Binder mutations at the interface with RsfS

The target is the ribosomal silencing factor RsfS from Acidobacteriota.

Target sequence: MTLDSRLATVVDAARSKKAFRIRLVDVSQIASFTDTMAFMSGGSDRQNRAIAEAIEDALKLADERPISREGEANGNWVLLDYGNLVVHVMDEETRRHYNLEGLWSTGLELELPAETHPDSEVRS

Starting antibody Fv, numbered sequentially along each chain: VH: QVQLVQSGAEVKKPGSSVKVSCKASGYNSNIYIISWVRQAPGQGLEWIGGILAALSAANYNAKFQGRVTITVDKSTTTAYMELSSLRSEDTAVYFCAREYPPSSTEPEVVWGQGTTVTVSS VL: DIQMTQSPSSLSASVGDRVTITCKASQSIDDNLAWYQQKPGKAPKFLIYAADRLASGVPDRFSGSGSGTDFTLTISSLQPEDFATYFCQQDNFVSSTFGQGTKLEIK

Predicted structure:
Amino acid sequence: MTLDSRLATVVDAARSKKAFRIRLVDVSQIASFTDTMAFMSGGSDRQNRAIAEAIEDALKLADERPISREGEANGNWVLLDYGNLVVHVMDEETRRHYNLEGLWSTGLELELPAETHPDSEVRS
Amino acid sequence: QVQLVQSGAEVKKPGSSVKVSCKASGYNSNIYIISWVRQAPGQGLEWIGGILAALSAANYNAKFQGRVTITVDKSTTTAYMELSSLRSEDTAVYFCAREYPPSSTEPEVVWGQGTTVTVSS
Amino acid sequence: DIQMTQSPSSLSASVGDRVTITCKASQSIDDNLAWYQQKPGKAPKFLIYAADRLASGVPDRFSGSGSGTDFTLTISSLQPEDFATYFCQQDNFVSSTFGQGTKLEIK
Repeated sequence: MTLDSRLATVVDAARSKKAFRIRLVDVSQIASFTDTMAFMSGGSDRQNRAIAEAIEDALKLADERPISREGEANGNWVLLDYGNLVVHVMDEETRRHYNLEGLWSTGLELELPAETHPDSEVRS
Repeated sequence: QVQLVQSGAEVKKPGSSVKVSCKASGYNSNIYIISWVRQAPGQGLEWIGGILAALSAANYNAKFQGRVTITVDKSTTTAYMELSSLRSEDTAVYFCAREYPPSSTEPEVVWGQGTTVTVSS
Repeated sequence: DIQMTQSPSSLSASVGDRVTITCKASQSIDDNLAWYQQKPGKAPKFLIYAADRLASGVPDRFSGSGSGTDFTLTISSLQPEDFATYFCQQDNFVSSTFGQGTKLEIK
């Protein structure tokens, strides 16, 4: 699975569980341990776990599994490491506290894939 | 409930290296950041660097880049900070601190007791 | 590089006084500011995070305020155990900068 295809799958899965403030940052020129970071938020620890699970399930259909999964018991931050992609699902307070997006602010922010919109305008 | 216990005091000669350990007990989360901070006698606090343990992703204060290595052994819940090419101005108390995501009942930052490193000729 | 400047560098006050310590960032750090208390020979103690939120177990006479570049720590009614040095810190995963400290002495 290409990186672009992985990113599209991740964003679609996150949107299916109403993740918000989704950001993709190309960090390949400033970090040695991954190429892309995805940041997103749910409104609760339960929603964060549901977002992470949807991402894992969607990538599993393409026979992709994370190298590691961290923070499941502490739902205010769930981390999925896919090697060339790291996914952060964080509540807004944790996201602001650690300011990981500020750390990677010199990276290239990527455009999100187009939303498929099965019913998003009615519910957004 | 989390406690950080650091290794004991060290006396070093200029040009040598020191490796300070920071062992966590009472650990109940897999996501955390370990930061290293030093304080020279009579001086303020100086951040050395930190590591996001889940990714083993370390970052360093530019002042120390090239001389410091921060690592984590997740199997023993122990962080390490190694500082090389020691100089007399590296004499300080070295602290580790563990940062957690905010929670209603746990400290968001826990500090170790400090490790005194003395560099003298 | 973000510099943190505290003011004053020291002050003396009496029990019961209202005390204010300020911290100025060289550029905007939004609310990514923490306050610490340190007594001689001890590790720092976490007081405030996100500029205005009290850490667990911290008495409510402590409060923080500010955003952007200008921040304030206030002790509403000074107690004898509040004698210490106070540090502000801008903090994130990549880099952290402490203010130079404010020594609070009890008269």

Every structure here is a prediction, and each statement about binding is inferred from those structures rather than measured.

1. The first design changes heavy-chain Ala54 to Ile, in CDR-H2, and computed binding stays about level. Alanine rests against target Glu70, while the larger isoleucine also reaches Leu79. Elsewhere, heavy-chain Leu52, Ala57 and Asn59 pick up target Leu100, Trp104 and Leu103, respectively, but the binder loses contact with target Asp81, His97 and Asn99. The gains and losses may simply cancel. The starting sequence remains the baseline, the best design so far and the one on which the next mutation is made.

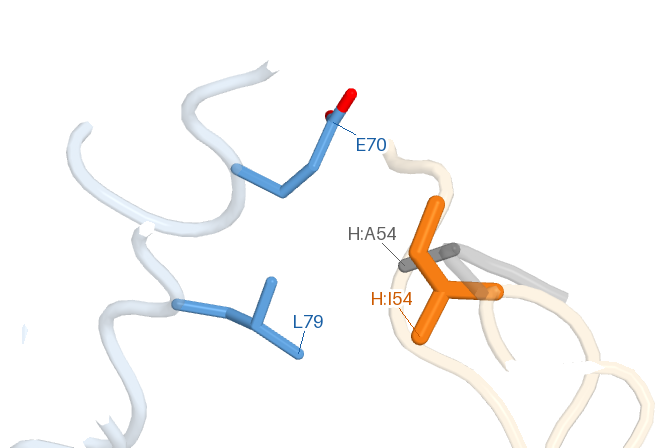
Heavy-chain Ala54 to Ile, with the old side chain in gray, the new one in orange, and target Glu70 and Leu79 in blue. Throughout, dashed lines are the polar contacts of just the one model drawn; some don't hold up in repeat predictions, and the text doesn't count them.

2. Light-chain Val94 to Thr, in CDR-L3, makes little difference to computed binding. Valine lies against target Leu103, and threonine keeps that contact while adding Gly102. The two side chains have nearly the same branched shape, with a hydroxyl in place of a methyl group, which probably explains why the exchange is tolerated. The baseline keeps valine.

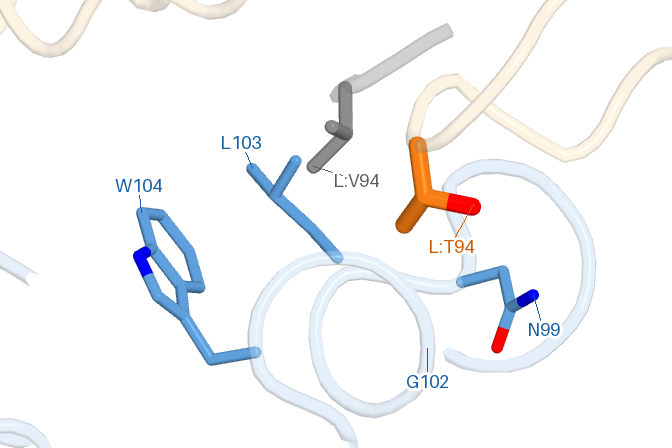
Light-chain Val94 to Thr, beside target Asn99, Gly102, Leu103 and Trp104.

3. With heavy-chain Ile31 to Glu, in CDR-H1, computed binding goes down. Isoleucine touches target Glu70, Gly71 and Trp77, of which glutamate retains only Trp77. Heavy-chain Leu52 gains target Leu100, but contacts with target Asp81, His97 and Asn99 disappear. A likely reading is that the mutation gives up nonpolar packing and also brings a negative charge close to that of target Glu70. It is not carried forward.

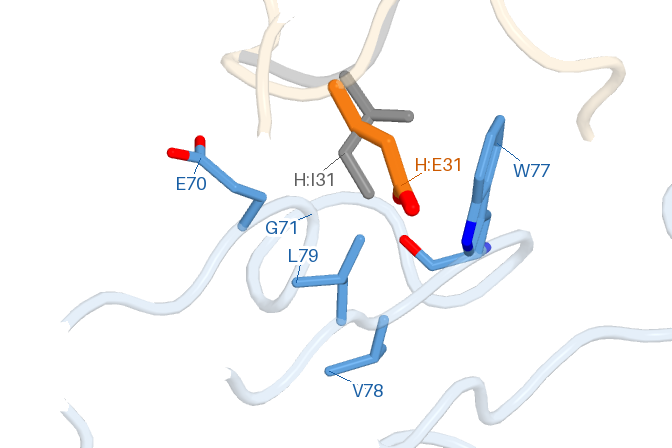
Heavy-chain Ile31 to Glu, with target Glu70, Gly71, Trp77 and Leu79.

4. Changing heavy-chain Glu99 to Tyr, in CDR-H3, leaves computed binding about where it is. Both residues pack against target Tyr98, and the new tyrosine adds a backbone hydrogen bond to it. Heavy-chain Ile31 now reaches target Leu79, and light-chain Phe93 trades target Leu103 for Tyr98. In this setting a negative charge seems dispensable, perhaps because either side chain is long enough to meet the target's ring. Glutamate stays in the baseline.

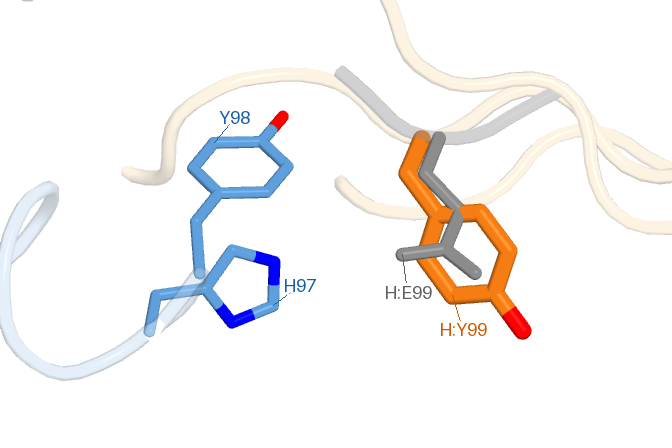
Heavy-chain Glu99 to Tyr, next to target His97 and Tyr98.

5. Heavy-chain Leu55 to Phe, in CDR-H2, sends computed binding down. Leucine sits among target Phe33, Leu79, Asp81 and Val86, a mostly hydrophobic patch. Phenylalanine keeps the nonpolar partners and exchanges Asp81 for His88, while light-chain Asn32 and Tyr49 come away from target Asn99 and His97. Hydrophobicity alone appears insufficient here, and the broad, rigid ring may fit less well than an aliphatic side chain. Leucine is retained.

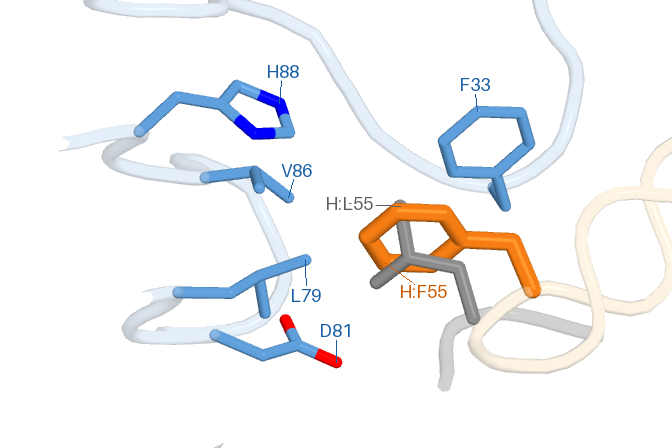
Heavy-chain Leu55 to Phe, among target Phe33, Leu79, Asp81, Val86 and His88.

6. This design takes heavy-chain Ile31 to Lys, and computed binding goes down sharply. The complex can no longer be modelled with confidence, so there are no reliable new contacts to compare with those of isoleucine. A positive charge might look attractive beside target Glu70, yet both charges fare badly at this position. That suggests nonpolar packing near target Trp77 matters more than charge pairing. The baseline is unchanged.

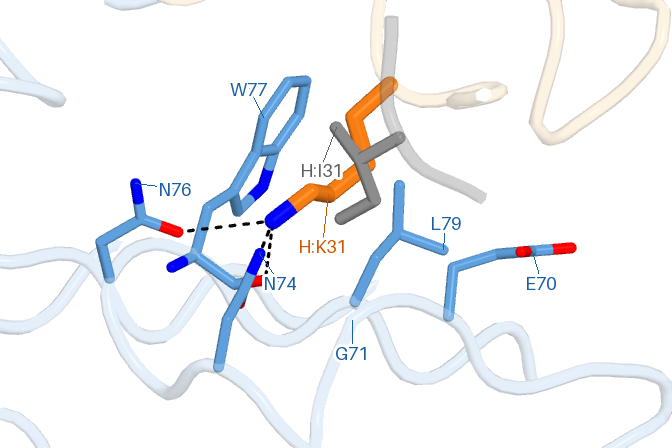
Heavy-chain Ile31 to Lys, with target Glu70, Gly71, Asn74, Asn76, Trp77 and Leu79.

7. After the mutation of heavy-chain Leu52 to Glu, in CDR-H2, computed binding falls a long way. Leucine leans on target Trp77, whereas the glutamate design yields no trustworthy arrangement of the two proteins. Burying a carboxylate against an indole ring would mean stripping away its water with little in return, a plausible cause that the uncertain structure cannot confirm. The mutation is dropped.

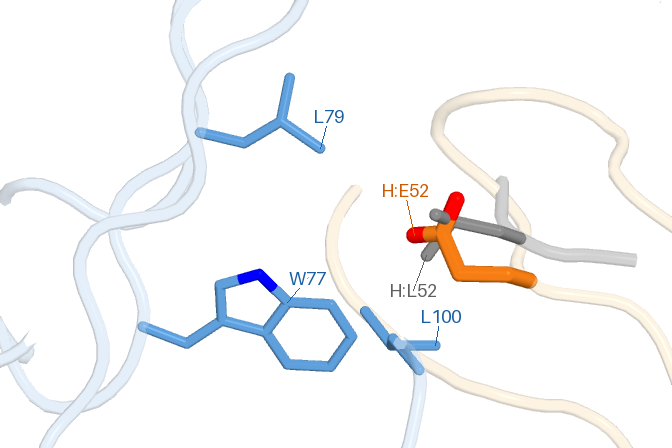
Heavy-chain Leu52 to Glu, with target Trp77, Leu79 and Leu100.

8. For heavy-chain Ile31 to Leu, computed binding goes up. Leucine keeps target Glu70 and Trp77 and reaches Leu79 instead of Gly71, and the binder shifts on the target. Heavy-chain Asn30 gains a backbone hydrogen bond to target Glu70, and heavy-chain Ala57 and Asn59 meet target Trp104 and Leu103. In exchange, heavy-chain Leu55 leaves target Asp81, heavy-chain Pro101 leaves target Tyr98, and light-chain Asn32 leaves target Asn99. Moving the branch one carbon farther from the backbone seems to give a better fit while preserving nonpolar character. This design becomes the baseline.

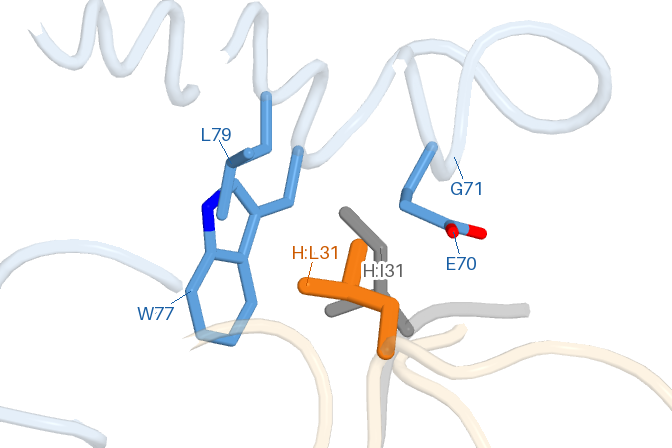
Heavy-chain Ile31 to Leu, beside target Glu70, Gly71, Trp77 and Leu79.

9. Heavy-chain Pro102 to Leu, in CDR-H3, moves computed binding up. In the baseline, proline makes a backbone hydrogen bond to target Asn76 and lies against Trp77 and Tyr98. Leucine only grazes target Asn74 and Asn76, so its own contacts do not explain the result. Nearby, however, heavy-chain Glu99 gains a hydrogen bond to target Tyr98, and heavy-chain Pro101 returns to that same residue. Removing the proline ring may free the loop to place these neighbours better. The baseline now carries heavy-chain Leu31 and Leu102.

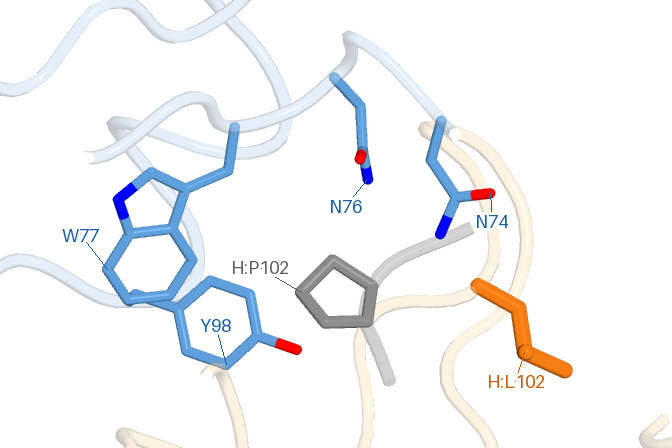
Heavy-chain Pro102 to Leu, with target Asn74, Asn76, Trp77 and Tyr98.

10. The next mutation is heavy-chain Leu31 to Asn, and computed binding drops steeply. Asparagine still touches target Glu70 and Trp77 and even forms a hydrogen bond to the Trp77 backbone, but it loses Leu79. The new bond apparently cannot repay the lost hydrophobic packing and the cost of desolvating an amide. This agrees with the glutamate and lysine results and extends the pattern to an uncharged polar residue. Leucine stays.

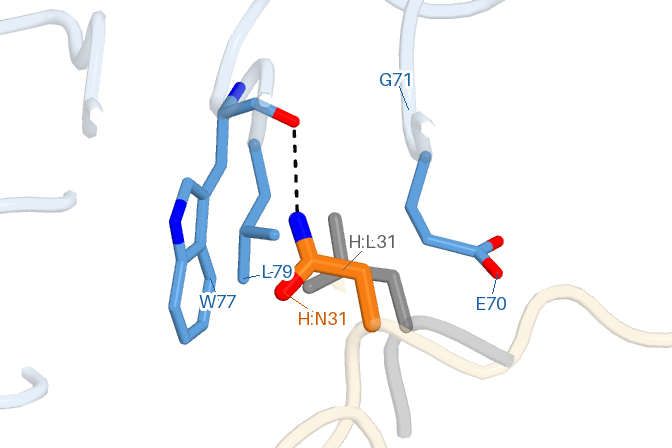
Heavy-chain Leu31 to Asn, near target Glu70, Gly71, Trp77 and Leu79.

11. Mutating heavy-chain Glu99 to Thr brings computed binding down. In the current baseline, glutamate forms hydrogen bonds to target His97 and Tyr98 and also rests on Tyr98. The shorter threonine loses those bonds and scarcely reaches Tyr98. Since tyrosine is tolerated in design 4, although on an earlier baseline, insufficient reach is a better explanation than loss of charge. The baseline keeps glutamate.

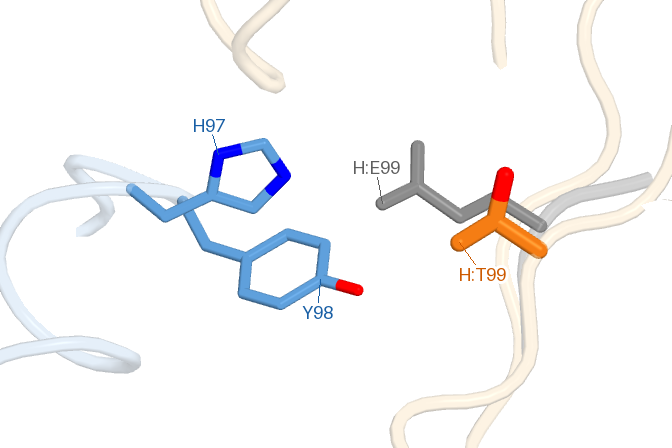
Heavy-chain Glu99 to Thr, beside target His97 and Tyr98.

12. With heavy-chain Pro107 to Arg, in CDR-H3, computed binding goes up. Proline makes only glancing contact with target Tyr98, whereas arginine lies against His97 and forms a hydrogen bond to it. Heavy-chain Pro101 also gains a backbone hydrogen bond to target Asn76. A long side chain with a hydrogen-bonding tip probably suits this gap to the target's helix, though releasing the proline's constraint may contribute too. The mutation joins the baseline.

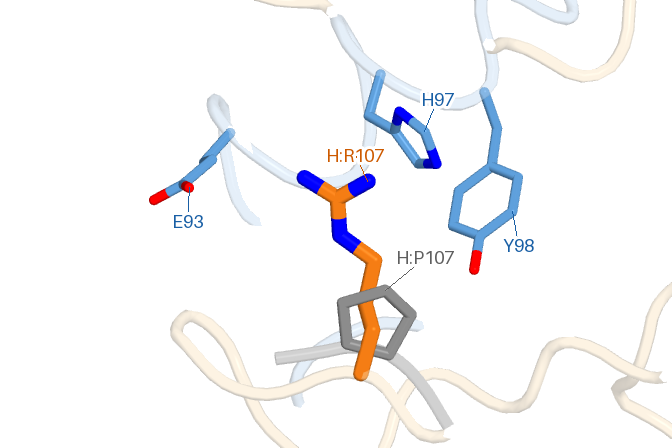
Heavy-chain Pro107 to Arg, with target Glu93, His97 and Tyr98.

13. Heavy-chain Leu55 to Ile leaves computed binding essentially steady. Both isomers nestle against target Phe33, Leu79 and Val86. Taken with the phenylalanine design, this suggests that the patch prefers a medium-sized aliphatic residue but, unlike the site around heavy-chain position 31, cares little where it branches. Leucine remains in the baseline.

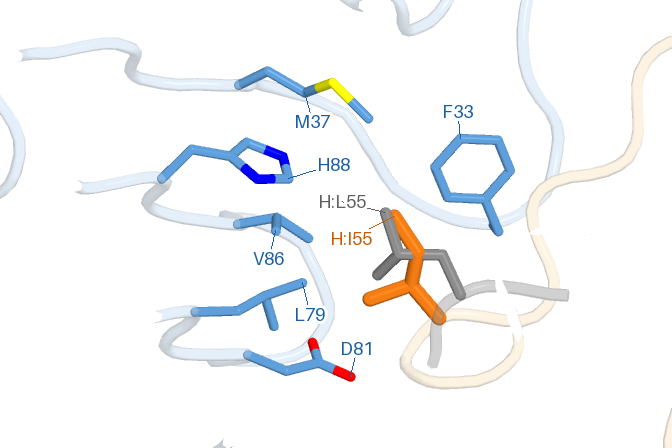
Heavy-chain Leu55 to Ile, among target Phe33, Met37, Leu79, Asp81, Val86 and His88.

14. On changing heavy-chain Ser29 to Tyr, in CDR-H1, computed binding goes down. Serine only brushes target Glu70, while tyrosine extends to Gly71 and Asn74. However, neighbouring heavy-chain Asn30 loses its backbone hydrogen bond to target Glu70. The bulky ring may displace the loop, so that its added packing costs a more useful interaction next door. Serine is kept.

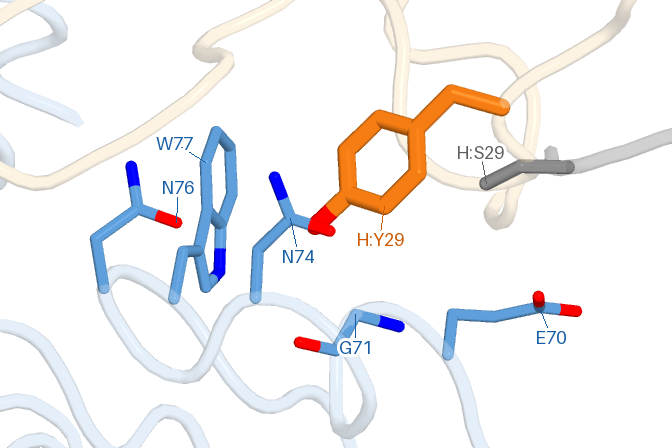
Heavy-chain Ser29 to Tyr, with target Glu70, Gly71, Asn74, Asn76 and Trp77.

The best overall is design 12, which combines heavy-chain Ile31 to Leu, Pro102 to Leu and Pro107 to Arg. Its computed binding is far above that of the starting antibody, and its interface is predicted with confidence.

Final sequence: VH: QVQLVQSGAEVKKPGSSVKVSCKASGYNSNLYIISWVRQAPGQGLEWIGGILAALSAANYNAKFQGRVTITVDKSTTTAYMELSSLRSEDTAVYFCAREYPLSSTEREVVWGQGTTVTVSS VL: DIQMTQSPSSLSASVGDRVTITCKASQSIDDNLAWYQQKPGKAPKFLIYAADRLASGVPDRFSGSGSGTDFTLTISSLQPEDFATYFCQQDNFVSSTFGQGTKLEIK

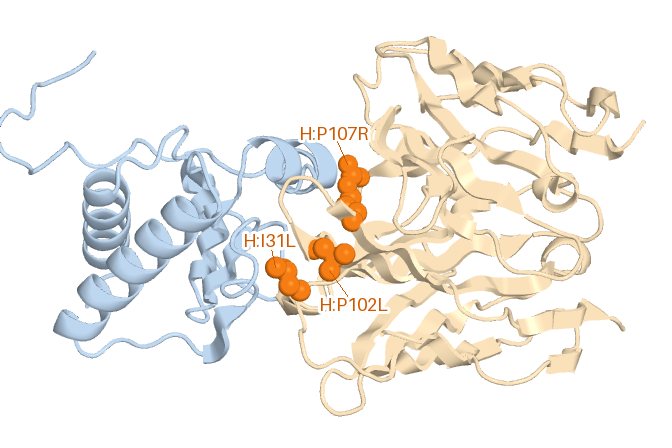
The whole final complex, with the target in pale blue, the binder in pale orange, and the side chains that differ from the start as orange spheres.

Against RsfS, the predictions favor medium-sized aliphatic side chains over the hydrophobic surface formed by target Phe33, Trp77, Leu79 and Val86. Leucine is the preferred residue among those tried at heavy-chain positions 31 and 52, and either leucine or isoleucine serves at 55. Beside target His97 and Tyr98, they favor long side chains able to form hydrogen bonds, such as heavy-chain Glu99 and Arg107, along with leucine rather than proline at heavy-chain position 102.

Around these positions, the final model has hydrogen bonds from heavy-chain Asn30 to target Glu70 and from CDR-H3 to target Asn74 and Asn76. Light-chain Phe93 and Val94 cover target Leu103, with threonine tolerated at 94. Light-chain Asp31 and Arg53 form salt bridges with target Arg96 and Glu93, although no mutation tests their worth. The predictions argue against charged or polar residues at heavy-chain position 31, glutamate at 52, a short side chain at 99, and bulky aromatic rings at 29 or 55.